# Designing a nanobody against a HIT family protein

The target is a HIT family protein from Salinisphaera sp., and the sequence used here may be one domain of it.

Target sequence: MTPPVRIAPIVLYPEPTPMDINEQLLADCHMLGSLERASVLLHRNASVGWLILVVDTAAIDWHQLDDDEHARVAAQVRALSRFVANEFEADKLNVATLGNQVAQMHIHIIARHRNDPCWPRPVWGNLDQSSDYSATMIATLRDRLVGELGLETAGLA

The binder is a nanobody of 116 residues, with three binding loops called CDR1, CDR2 and CDR3.

Starting design: EVQLVESGGGLVQAGGSLRLSCAASGSIDFIYRMGWYRQAPGKQRVVVASINYFGGIKYSNSVKGRFTISRDNAKNTVYLQMNSLKPEDTAVYYCWLKLYGDDDYWGQGTQVTVSS

Predicted complex (target, then binder):
């Protein structure tokens, strides 16, 4: 842009707002940080290793993502799945979208072990209440996601 | 500081059973992995079994099907049920834990002796 120079008053542009995340997801989860147009949450039920990728999109279902969004989200899910499998030493992953209660697009990535509380059933409807994670565990997990996936954590102090 | 208190070792006849337990105490935030190593006379210390916080279990091939590891996260305690014991299981068994920040802690060891 080579605009004619017009001296306007200095205007401070507002900082970009963070992604809005559905209140129920925030109630059920710890916010770990962000990836490109996505947020990574940790489900509070510590009896299984359960991460959730929340996608910053108007789409509510996988098939509604355009080609560029689909490719990006697929790569993010794959990378996060590799992290979850290795970090929690999972016997199997469950990777799923449901969305019947919370329409905002979010993908569950769940480490399953043959001796977890509900094997071989899905976690939905089959987990009892459990202790939450400690603050130190959450901080350490966040740091590993920063190192391995480039998770952004600005403003999460 | 973290301390590990082991119990349950002793002398047993071949084919018998023992149950080891190990309680962790001290300034403990999160114990990611707990387990057992053993060291036979003149041998290197080797892994027997380990269990992570979420229930992920690993056994050495020599004990699969005979030993069962479990943990109680509320008590920071790990157990090793040892069945169908053989003379080659004779060793000092060491409790071990790993914090989520790579720090390792070791117990003093408990002797297990399996007689013919």
């Amino acid at each position: 842009m080579t605009p004619p120079v017009r001296i306007a008053p200095i205007v401070l542009y507002p900082e970009p707002t963070p992604m809005d995340i559905n209140e129920q997801l925030l109630a059920d989860c710890h916010m770990l940080g962000s990836l490109e147009r996505a947020s990574v949450l940790l489900h509070r039920n510590a009896s299984v290793g359960w991460l959730i990728l929340v996608v910053d999109t108007a789409a509510i279902d996988w098939h509604q993502l355009d080609d560029d969004e689909h490719a990006r989200v697929a790569a993010q899910v794959r990378a996060l799945s590799r992290f979850v499998a290795n970090e929690f030493e999972a016997d199997k992953l469950n990777v799923a979208t449901l969305g019947n209660q919370v329409a905002q697009m979010h993908i569950h990535i769940i480490a399953r072990h043959r001796n977890d509380p509900c094997w071989p059933r899905p976690v939905w409807g089959n987990l009892d209440q459990s202790s939450d994670y400690s603050a130190t565990m959450i901080a350490t997990l966040r740091d590993r996601l920063v190192g391995e996936l480039g998770l952004e954590t600005a403003g999460l102090a | 500081e973290v301390q590990l208190v082991e119990s349950g070792g002793g002398l047993v006849q071949a084919g018998g059973s023992l149950r080891l337990s190990c309680a962790a105490s001290g300034s403990i935030d999160f114990i990611y992995r707990m387990g057992w190593y053993r060291q036979a006379p003149g041998k290197q210390r080797v892994v027997v079994a380990s269990i992570n916080y979420f229930g992920g279990i690993k056994y050495s091939n020599s004990v699969k099907g005979r030993f069962t590891i479990s943990r109680d996260n509320a008590k920071n305690t790990v157990y090793l049920q040892m069945n169908s014991l053989k003379p080659e299981d004779t060793a000092v068994y060491y409790c071990w834990l790993k914090l989520y920040g790579d720090d390792d802690y070791w117990g003093q060891g408990t002797q297990v002796t399996v007689s013919s």

The site on the target combines helix residues (E87, F88, T136, M137, T140, L141 and R144) with loop residues (A46, S47, V48, G49, E89, H113, N115, Y133 and S134). Numbering runs sequentially along each chain and follows no antibody scheme.

Every structure and binding outcome here is computed rather than measured. Each trial makes one or more mutations in the binder and is compared with the running best, which at first is the starting design.

## CDR1 and CDR3 along the target's helices

The binder's D29 hydrogen-bonds to target S134 and T136. After D29P, does the binder bind more or less avidly?

Less avidly, the prediction suggests, and the starting design stays. The variant has no reliable modelled position on the target. Proline cannot make aspartate's side-chain hydrogen bonds and also restricts the backbone, so either effect may be responsible.

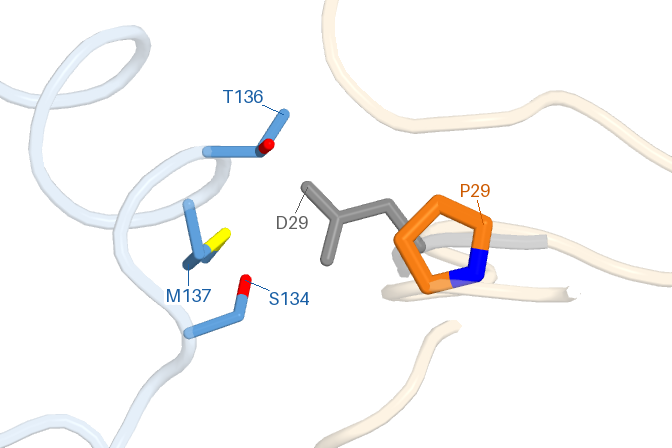
D29P near target S134, T136 and M137, with the old side chain gray, the new one orange and target residues blue. Dashes in these pictures mark polar contacts in a single prediction; the text counts only contacts that most of the models share.

Binder G56 only grazes target H113 and N115, while Y100 hydrogen-bonds to target E87 and lies against E87, M137, T140, L141 and R144. Should G56R+Y100R be avoided?

Yes, predicted binding drops sharply, and no dependable complex emerges. Arginine at 100 would put a positive charge on a partly nonpolar surface near target R144. That is a plausible cause, but this trial cannot separate the two mutations.

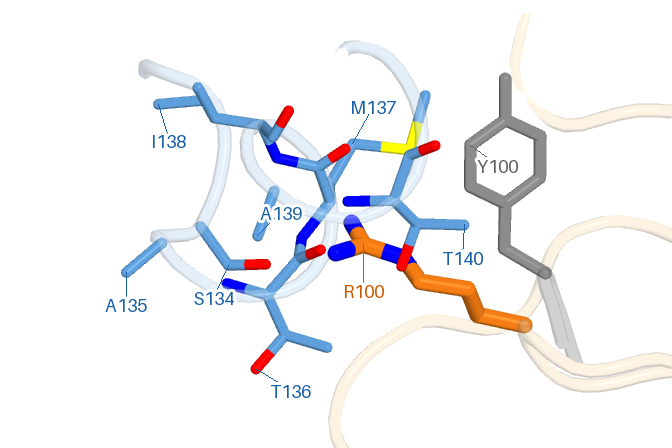
Y100R, laid onto the earlier design's pose, beside target residues S134 through T140.

Binder Y32 hydrogen-bonds to the backbone of target E87, L99 has no lasting target contact, and D102 just brushes target R144. Would you keep the Y32W+L99D+D102G variant or drop it?

Keep it; predicted binding improves, and it becomes the running best. W32 rests against target E87 and F88, while D99 and G102 make no steady contact. Elsewhere, binder N52 gains a hydrogen bond to target E89, and Y100 stops packing against target E87. The broader ring of tryptophan may help, though the gain so far belongs to the three mutations together.

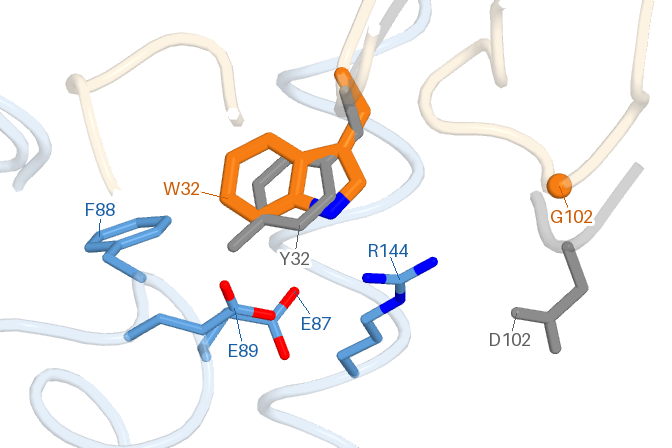
Y32W and D102G with target E87, F88, E89 and R144.

W32Y restores tyrosine where the binder's tryptophan meets target E87 and F88. Does it render the binder less effective?

Yes, less effective in the prediction, so W32 stays. Tyrosine recovers its hydrogen bond to the backbone of target E87 but gives up the packing. Because only this position changes, the trial suggests that covering this patch is worth more than the hydrogen bond.

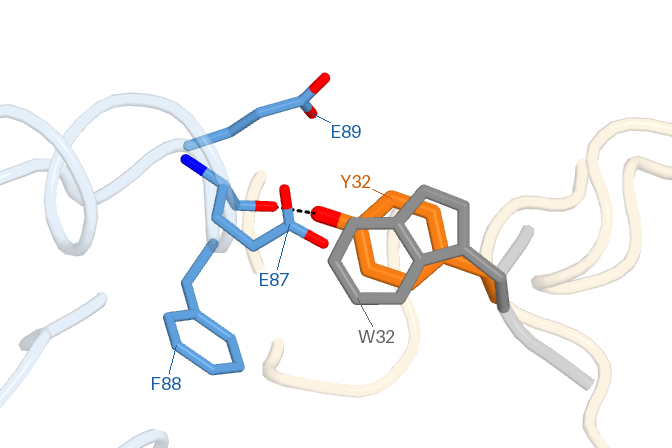
W32Y beside target E87, F88 and E89.

Binder D29 hydrogen-bonds to target S134 and T136 and sits against the latter. Binder R33 forms a salt bridge with target E89, which K58 touches only lightly. After D29Y+R33Y+K58L, is binding more or less avid?

Far less avid, by prediction, and the variant cannot be placed with confidence. Two charged residues with polar partners give way to bulky rings, which probably disrupts those pairings, although no single mutation can be blamed.

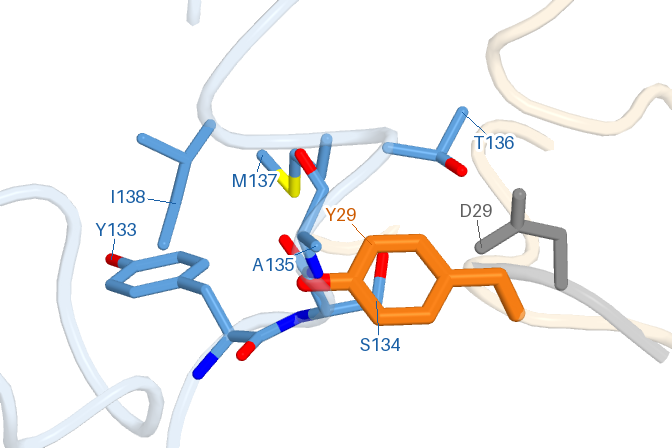
D29Y, laid onto the earlier design's pose, near target residues Y133 through I138.

## CDR2 and the surface around target F88

The binder's N52 hydrogen-bonds to target E89 and to the backbone of target F88. Should N52Y be avoided?

Yes, computed binding falls steeply, with no convincing arrangement of the two proteins. A large, rigid ring probably fits poorly in the space that asparagine occupies so close to the target's backbone.

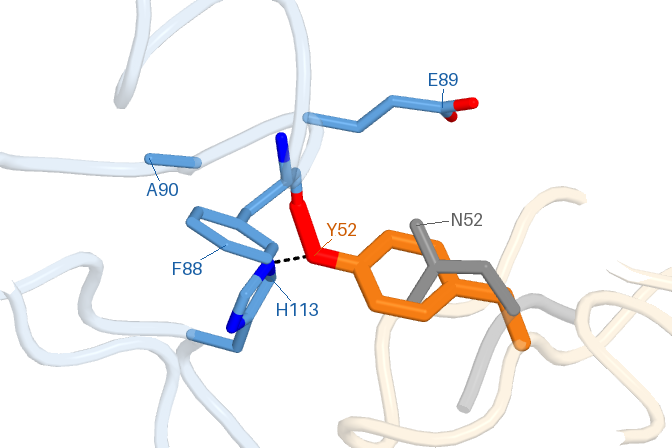
N52Y with target F88, E89, A90 and H113.

Binder G56 and K58 make only glancing contact, with target H113 and E89 respectively. Would you keep the G56R+K58L variant or drop it?

Drop it; predicted binding suffers. R56 lies against target E89, L58 has no steady partner, and binder F54 loses a backbone hydrogen bond to target H113. Arginine may crowd the loop, or the lysine's charge may be missed near the acidic E89; the pair leaves both possibilities open.

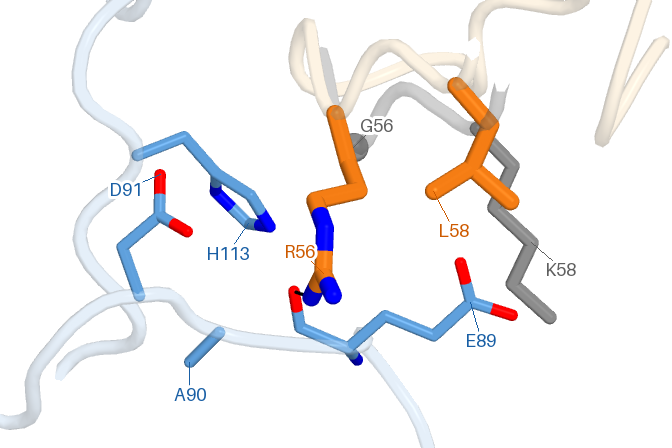
G56R+K58L near target E89, A90, D91 and H113.

Binder F54 nestles among target S47, V48, G49, F88, H113, Y133 and M137, with a backbone hydrogen bond to H113. Binder K58 skims target E89. Does F54N+K58R make the binder less effective?

Yes, it is predicted to be far less effective, and its placement on the target is uncertain. K58R preserves the charge, whereas F54N takes a ring out of a largely nonpolar pocket. F54N is therefore the likelier cause, though it is not tested alone.

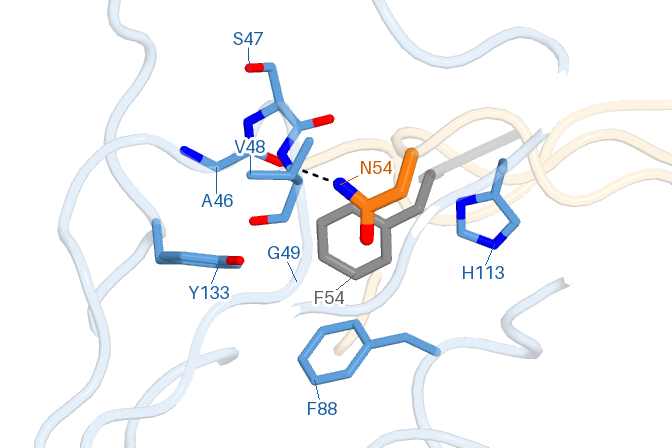
F54N among target A46, S47, V48, G49, F88, H113 and Y133.

F54Y adds a hydroxyl to that same ring, which sits among target residues including V48, F88, Y133 and M137. Does the binder then bind more or less avidly?

Less avidly, according to the prediction. Y54 keeps most of the packing and hydrogen-bonds to target Y133, but it loses target M137, and binder F30 loses its contact with Y133. The new bond apparently does not repay the disturbance of fitting a polar group into this pocket.

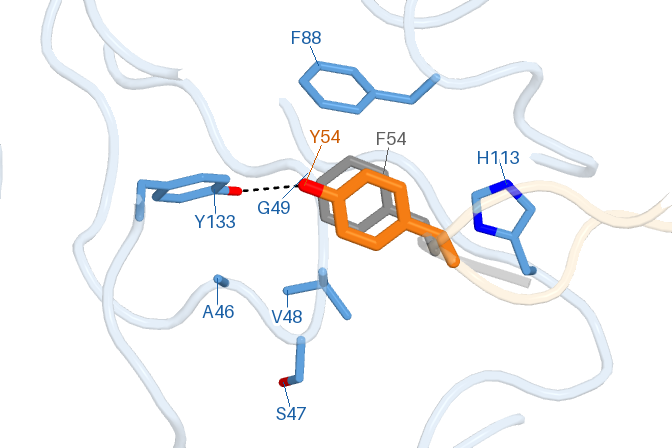
F54Y with target A46, S47, V48, G49, F88, H113 and Y133.

## The CDR1 side of the interface

The binder's F30 leans on target Y133 and M137. Should F30Y be avoided?

Yes, modelled binding drops. Y30 still meets target M137 but no longer packs against Y133. As at binder position 54, a plain phenyl ring seems to suit these aromatic and methionine neighbours better than a ring bearing a hydroxyl.

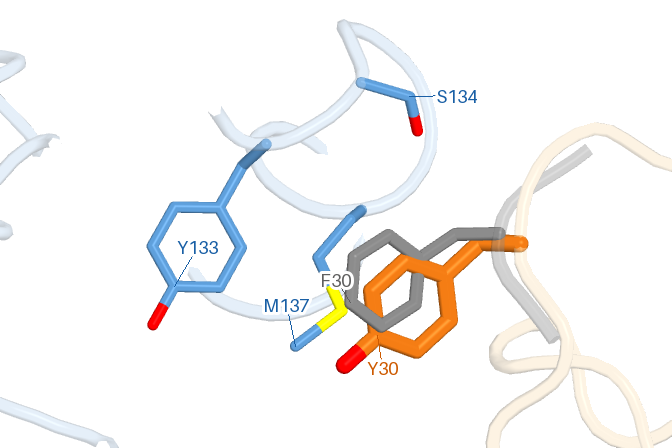
F30Y beside target Y133, S134 and M137.

Binder D29 hydrogen-bonds to target S134 and T136, W32 covers target E87 and F88, and K58 only just reaches target E89. Would you keep D29F+W32Y+K58Y or drop it?

Drop it; predicted binding suffers badly, and there is no trustworthy pose to inspect. W32Y is already unfavorable alone, and phenylalanine cannot replace aspartate's hydrogen bonds. These costs may add up, while the share of K58Y is unknown.

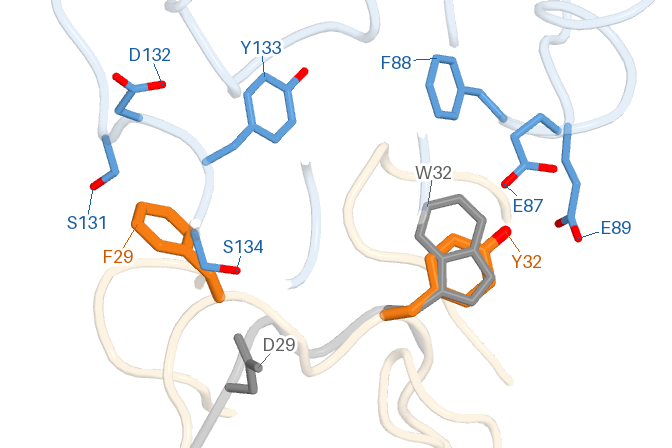
W32Y and D29F, laid onto the earlier design's pose, with target E87 through E89 and S131 through S134.

## CDR2 beside target E89

Binder Y53 rests on target A46, G56 grazes target H113, and D103 has no persistent target contact. Does Y53H+G56S+D103S render the binder less effective?

No; it is predicted to be about equally effective, and the running best is unchanged. H53 hydrogen-bonds to the backbone of target A46, S56 hydrogen-bonds to target E89, and S103 finds no steady partner. A level result can mean either that each mutation is neutral or that gains and losses cancel.

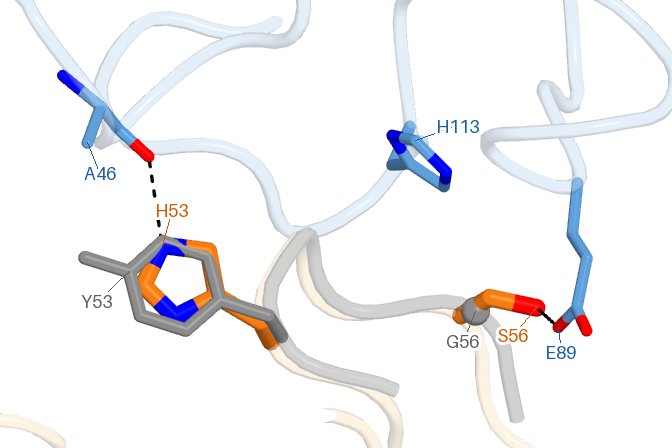
G56S and Y53H with target A46, E89 and H113.

G56S alone replaces the binder glycine that lightly touches target H113. Is binding more or less avid afterward?

More avid, the prediction indicates, and G56S joins the running best. Serine hydrogen-bonds to target E89 and packs against it, although binder F54 loses its backbone hydrogen bond to target H113. A small hydroxyl-bearing side chain seems well matched to the nearby carboxylate. This also suggests that Y53H, D103S or both offset the benefit in the previous trial.

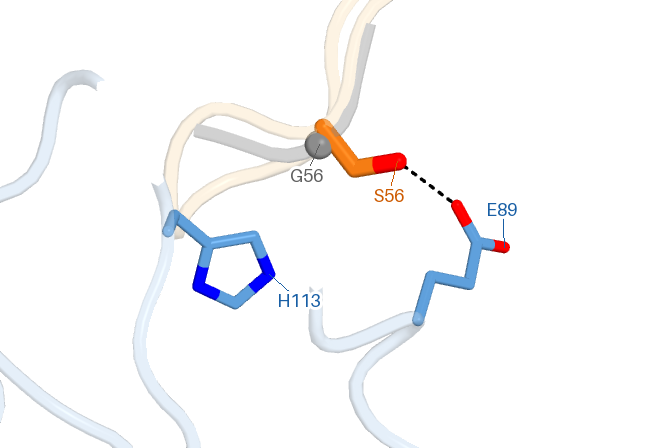
G56S beside target E89 and H113.

Target E89 now has a salt bridge with binder R33, as well as a hydrogen bond and packing from binder S56. Should R33A+S56H be avoided?

Yes, expected binding drops a long way. A33 has no steady contact, and H56 only brushes target E89, D91 and H113. Binder Y53 gains a hydrogen bond to the backbone of target A46, but N52 loses its bond to the backbone of target F88, F54 its packing with target Y133, and Y100 its packing with target R144. Removing two partners of E89 together may loosen the wider interface.

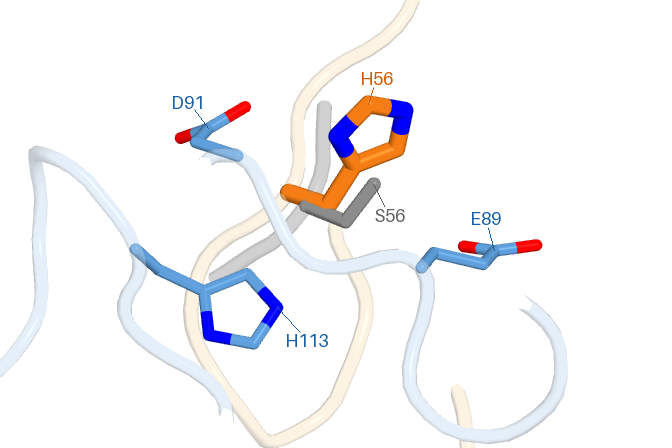
S56H near target E89, D91 and H113.

S56R leaves binder R33 in place and changes only the serine that bonds to and touches target E89. Would you keep this variant or drop it?

Drop it; computed binding suffers greatly. R56 hydrogen-bonds to the backbone of target E89 and forms a salt bridge with target D91, so the contacts alone do not explain the loss. The position may simply favor a short side chain.

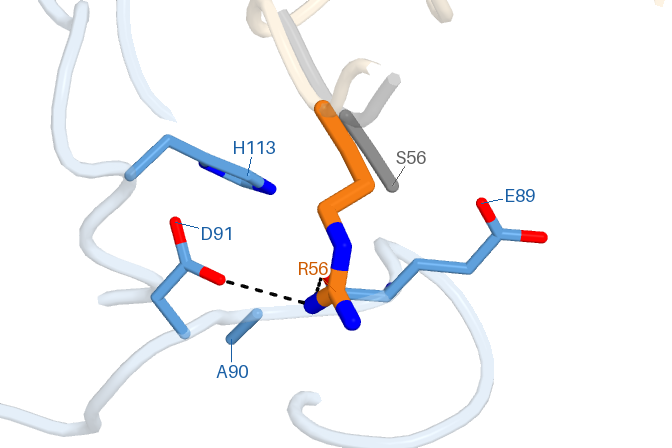
S56R with target E89, A90, D91 and H113.

## CDR3 and CDR2 around target E87 to E89

The binder's D99 makes no steady contact with the target. Does D99E, which lengthens the side chain and keeps its charge, render the binder less effective?

No, it is predicted to be more effective, and E99 is carried forward. It has no steady target contact either. Its neighbour Y100 regains packing against target E87 and loses a backbone hydrogen bond to target R144. A shift in CDR3 could be responsible, but the contacts give no clear explanation.

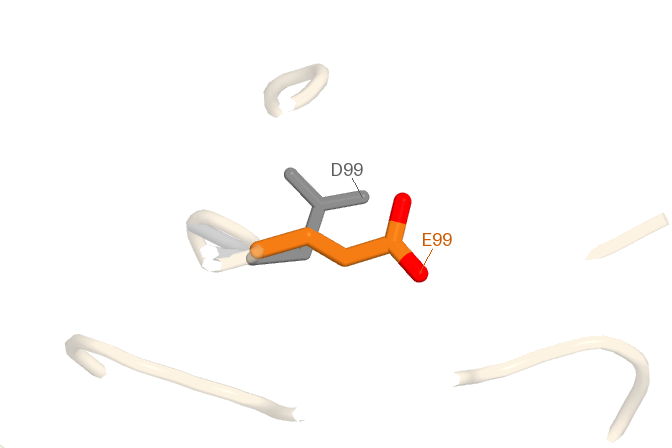
D99E, with no target residue close enough to be drawn.

Binder N52 hydrogen-bonds to target E89 and the backbone of target F88, while I57 makes faint contact with target N115. After N52M+I57Q, does the binder bind more or less avidly?

More avidly, by prediction, and both mutations enter the running best. M52 packs against target F88 and E89 in place of the hydrogen bonds, Q57 still only skims target N115, and binder Y53 gains a hydrogen bond to the backbone of target A46. Flexible methionine may settle where rigid tyrosine could not, although neither mutation is tested alone.

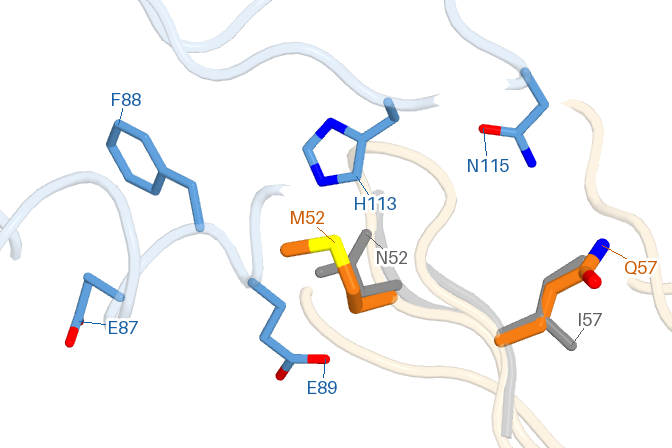
N52M+I57Q with target E87, F88, E89, H113 and N115.

## The whole interface

The best design overall carries Y32W+N52M+G56S+I57Q+L99E+D102G. It is predicted to bind far better than the starting design, and its interface is modelled with confidence.

Final design: EVQLVESGGGLVQAGGSLRLSCAASGSIDFIWRMGWYRQAPGKQRVVVASIMYFGSQKYSNSVKGRFTISRDNAKNTVYLQMNSLKPEDTAVYYCWLKEYGGDDYWGQGTQVTVSS

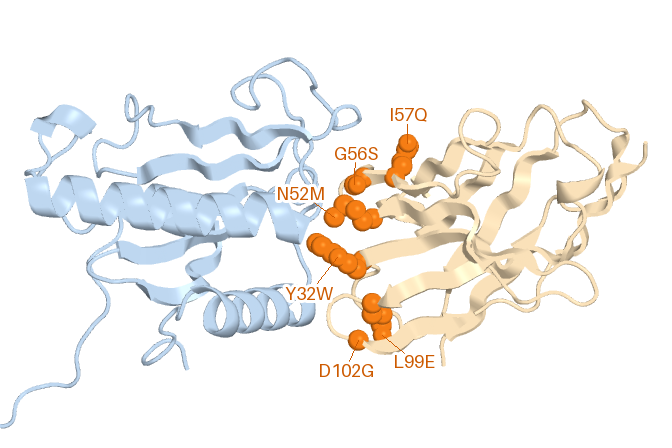
The final complex, with the target pale blue, the binder pale orange and side chains that differ from the start as orange spheres.

The predictions favor an interface carried by aromatic side chains. Binder F54 fills the pocket formed by target S47, V48, G49, F88, H113 and Y133, while F30 meets target Y133 and M137; both positions do better with phenylalanine than tyrosine. Binder position 32 prefers tryptophan to tyrosine against target F88. Binder Y100 lies across target M137, T140 and L141 and hydrogen-bonds to target E87.

Around these rings, the favored design keeps binder D29 bonded to target S134 and T136, Y53 on target A46, and the G55 backbone bonded to target N115. It surrounds target E89 with a positive R33, a small polar S56 and a flexible M52, the last supported only together with Q57. Glutamate is favored over aspartate at binder position 99 despite having no steady contact.

The predictions argue against proline at binder position 29, tyrosine at 52 and bulky residues at 56. They also discourage rings at 29 and replacing R33 or Y100, though that evidence comes from combined mutations. An added hydrogen bond or salt bridge is not enough by itself: predicted binding at this site seems to depend on a side chain's size and shape fitting as well.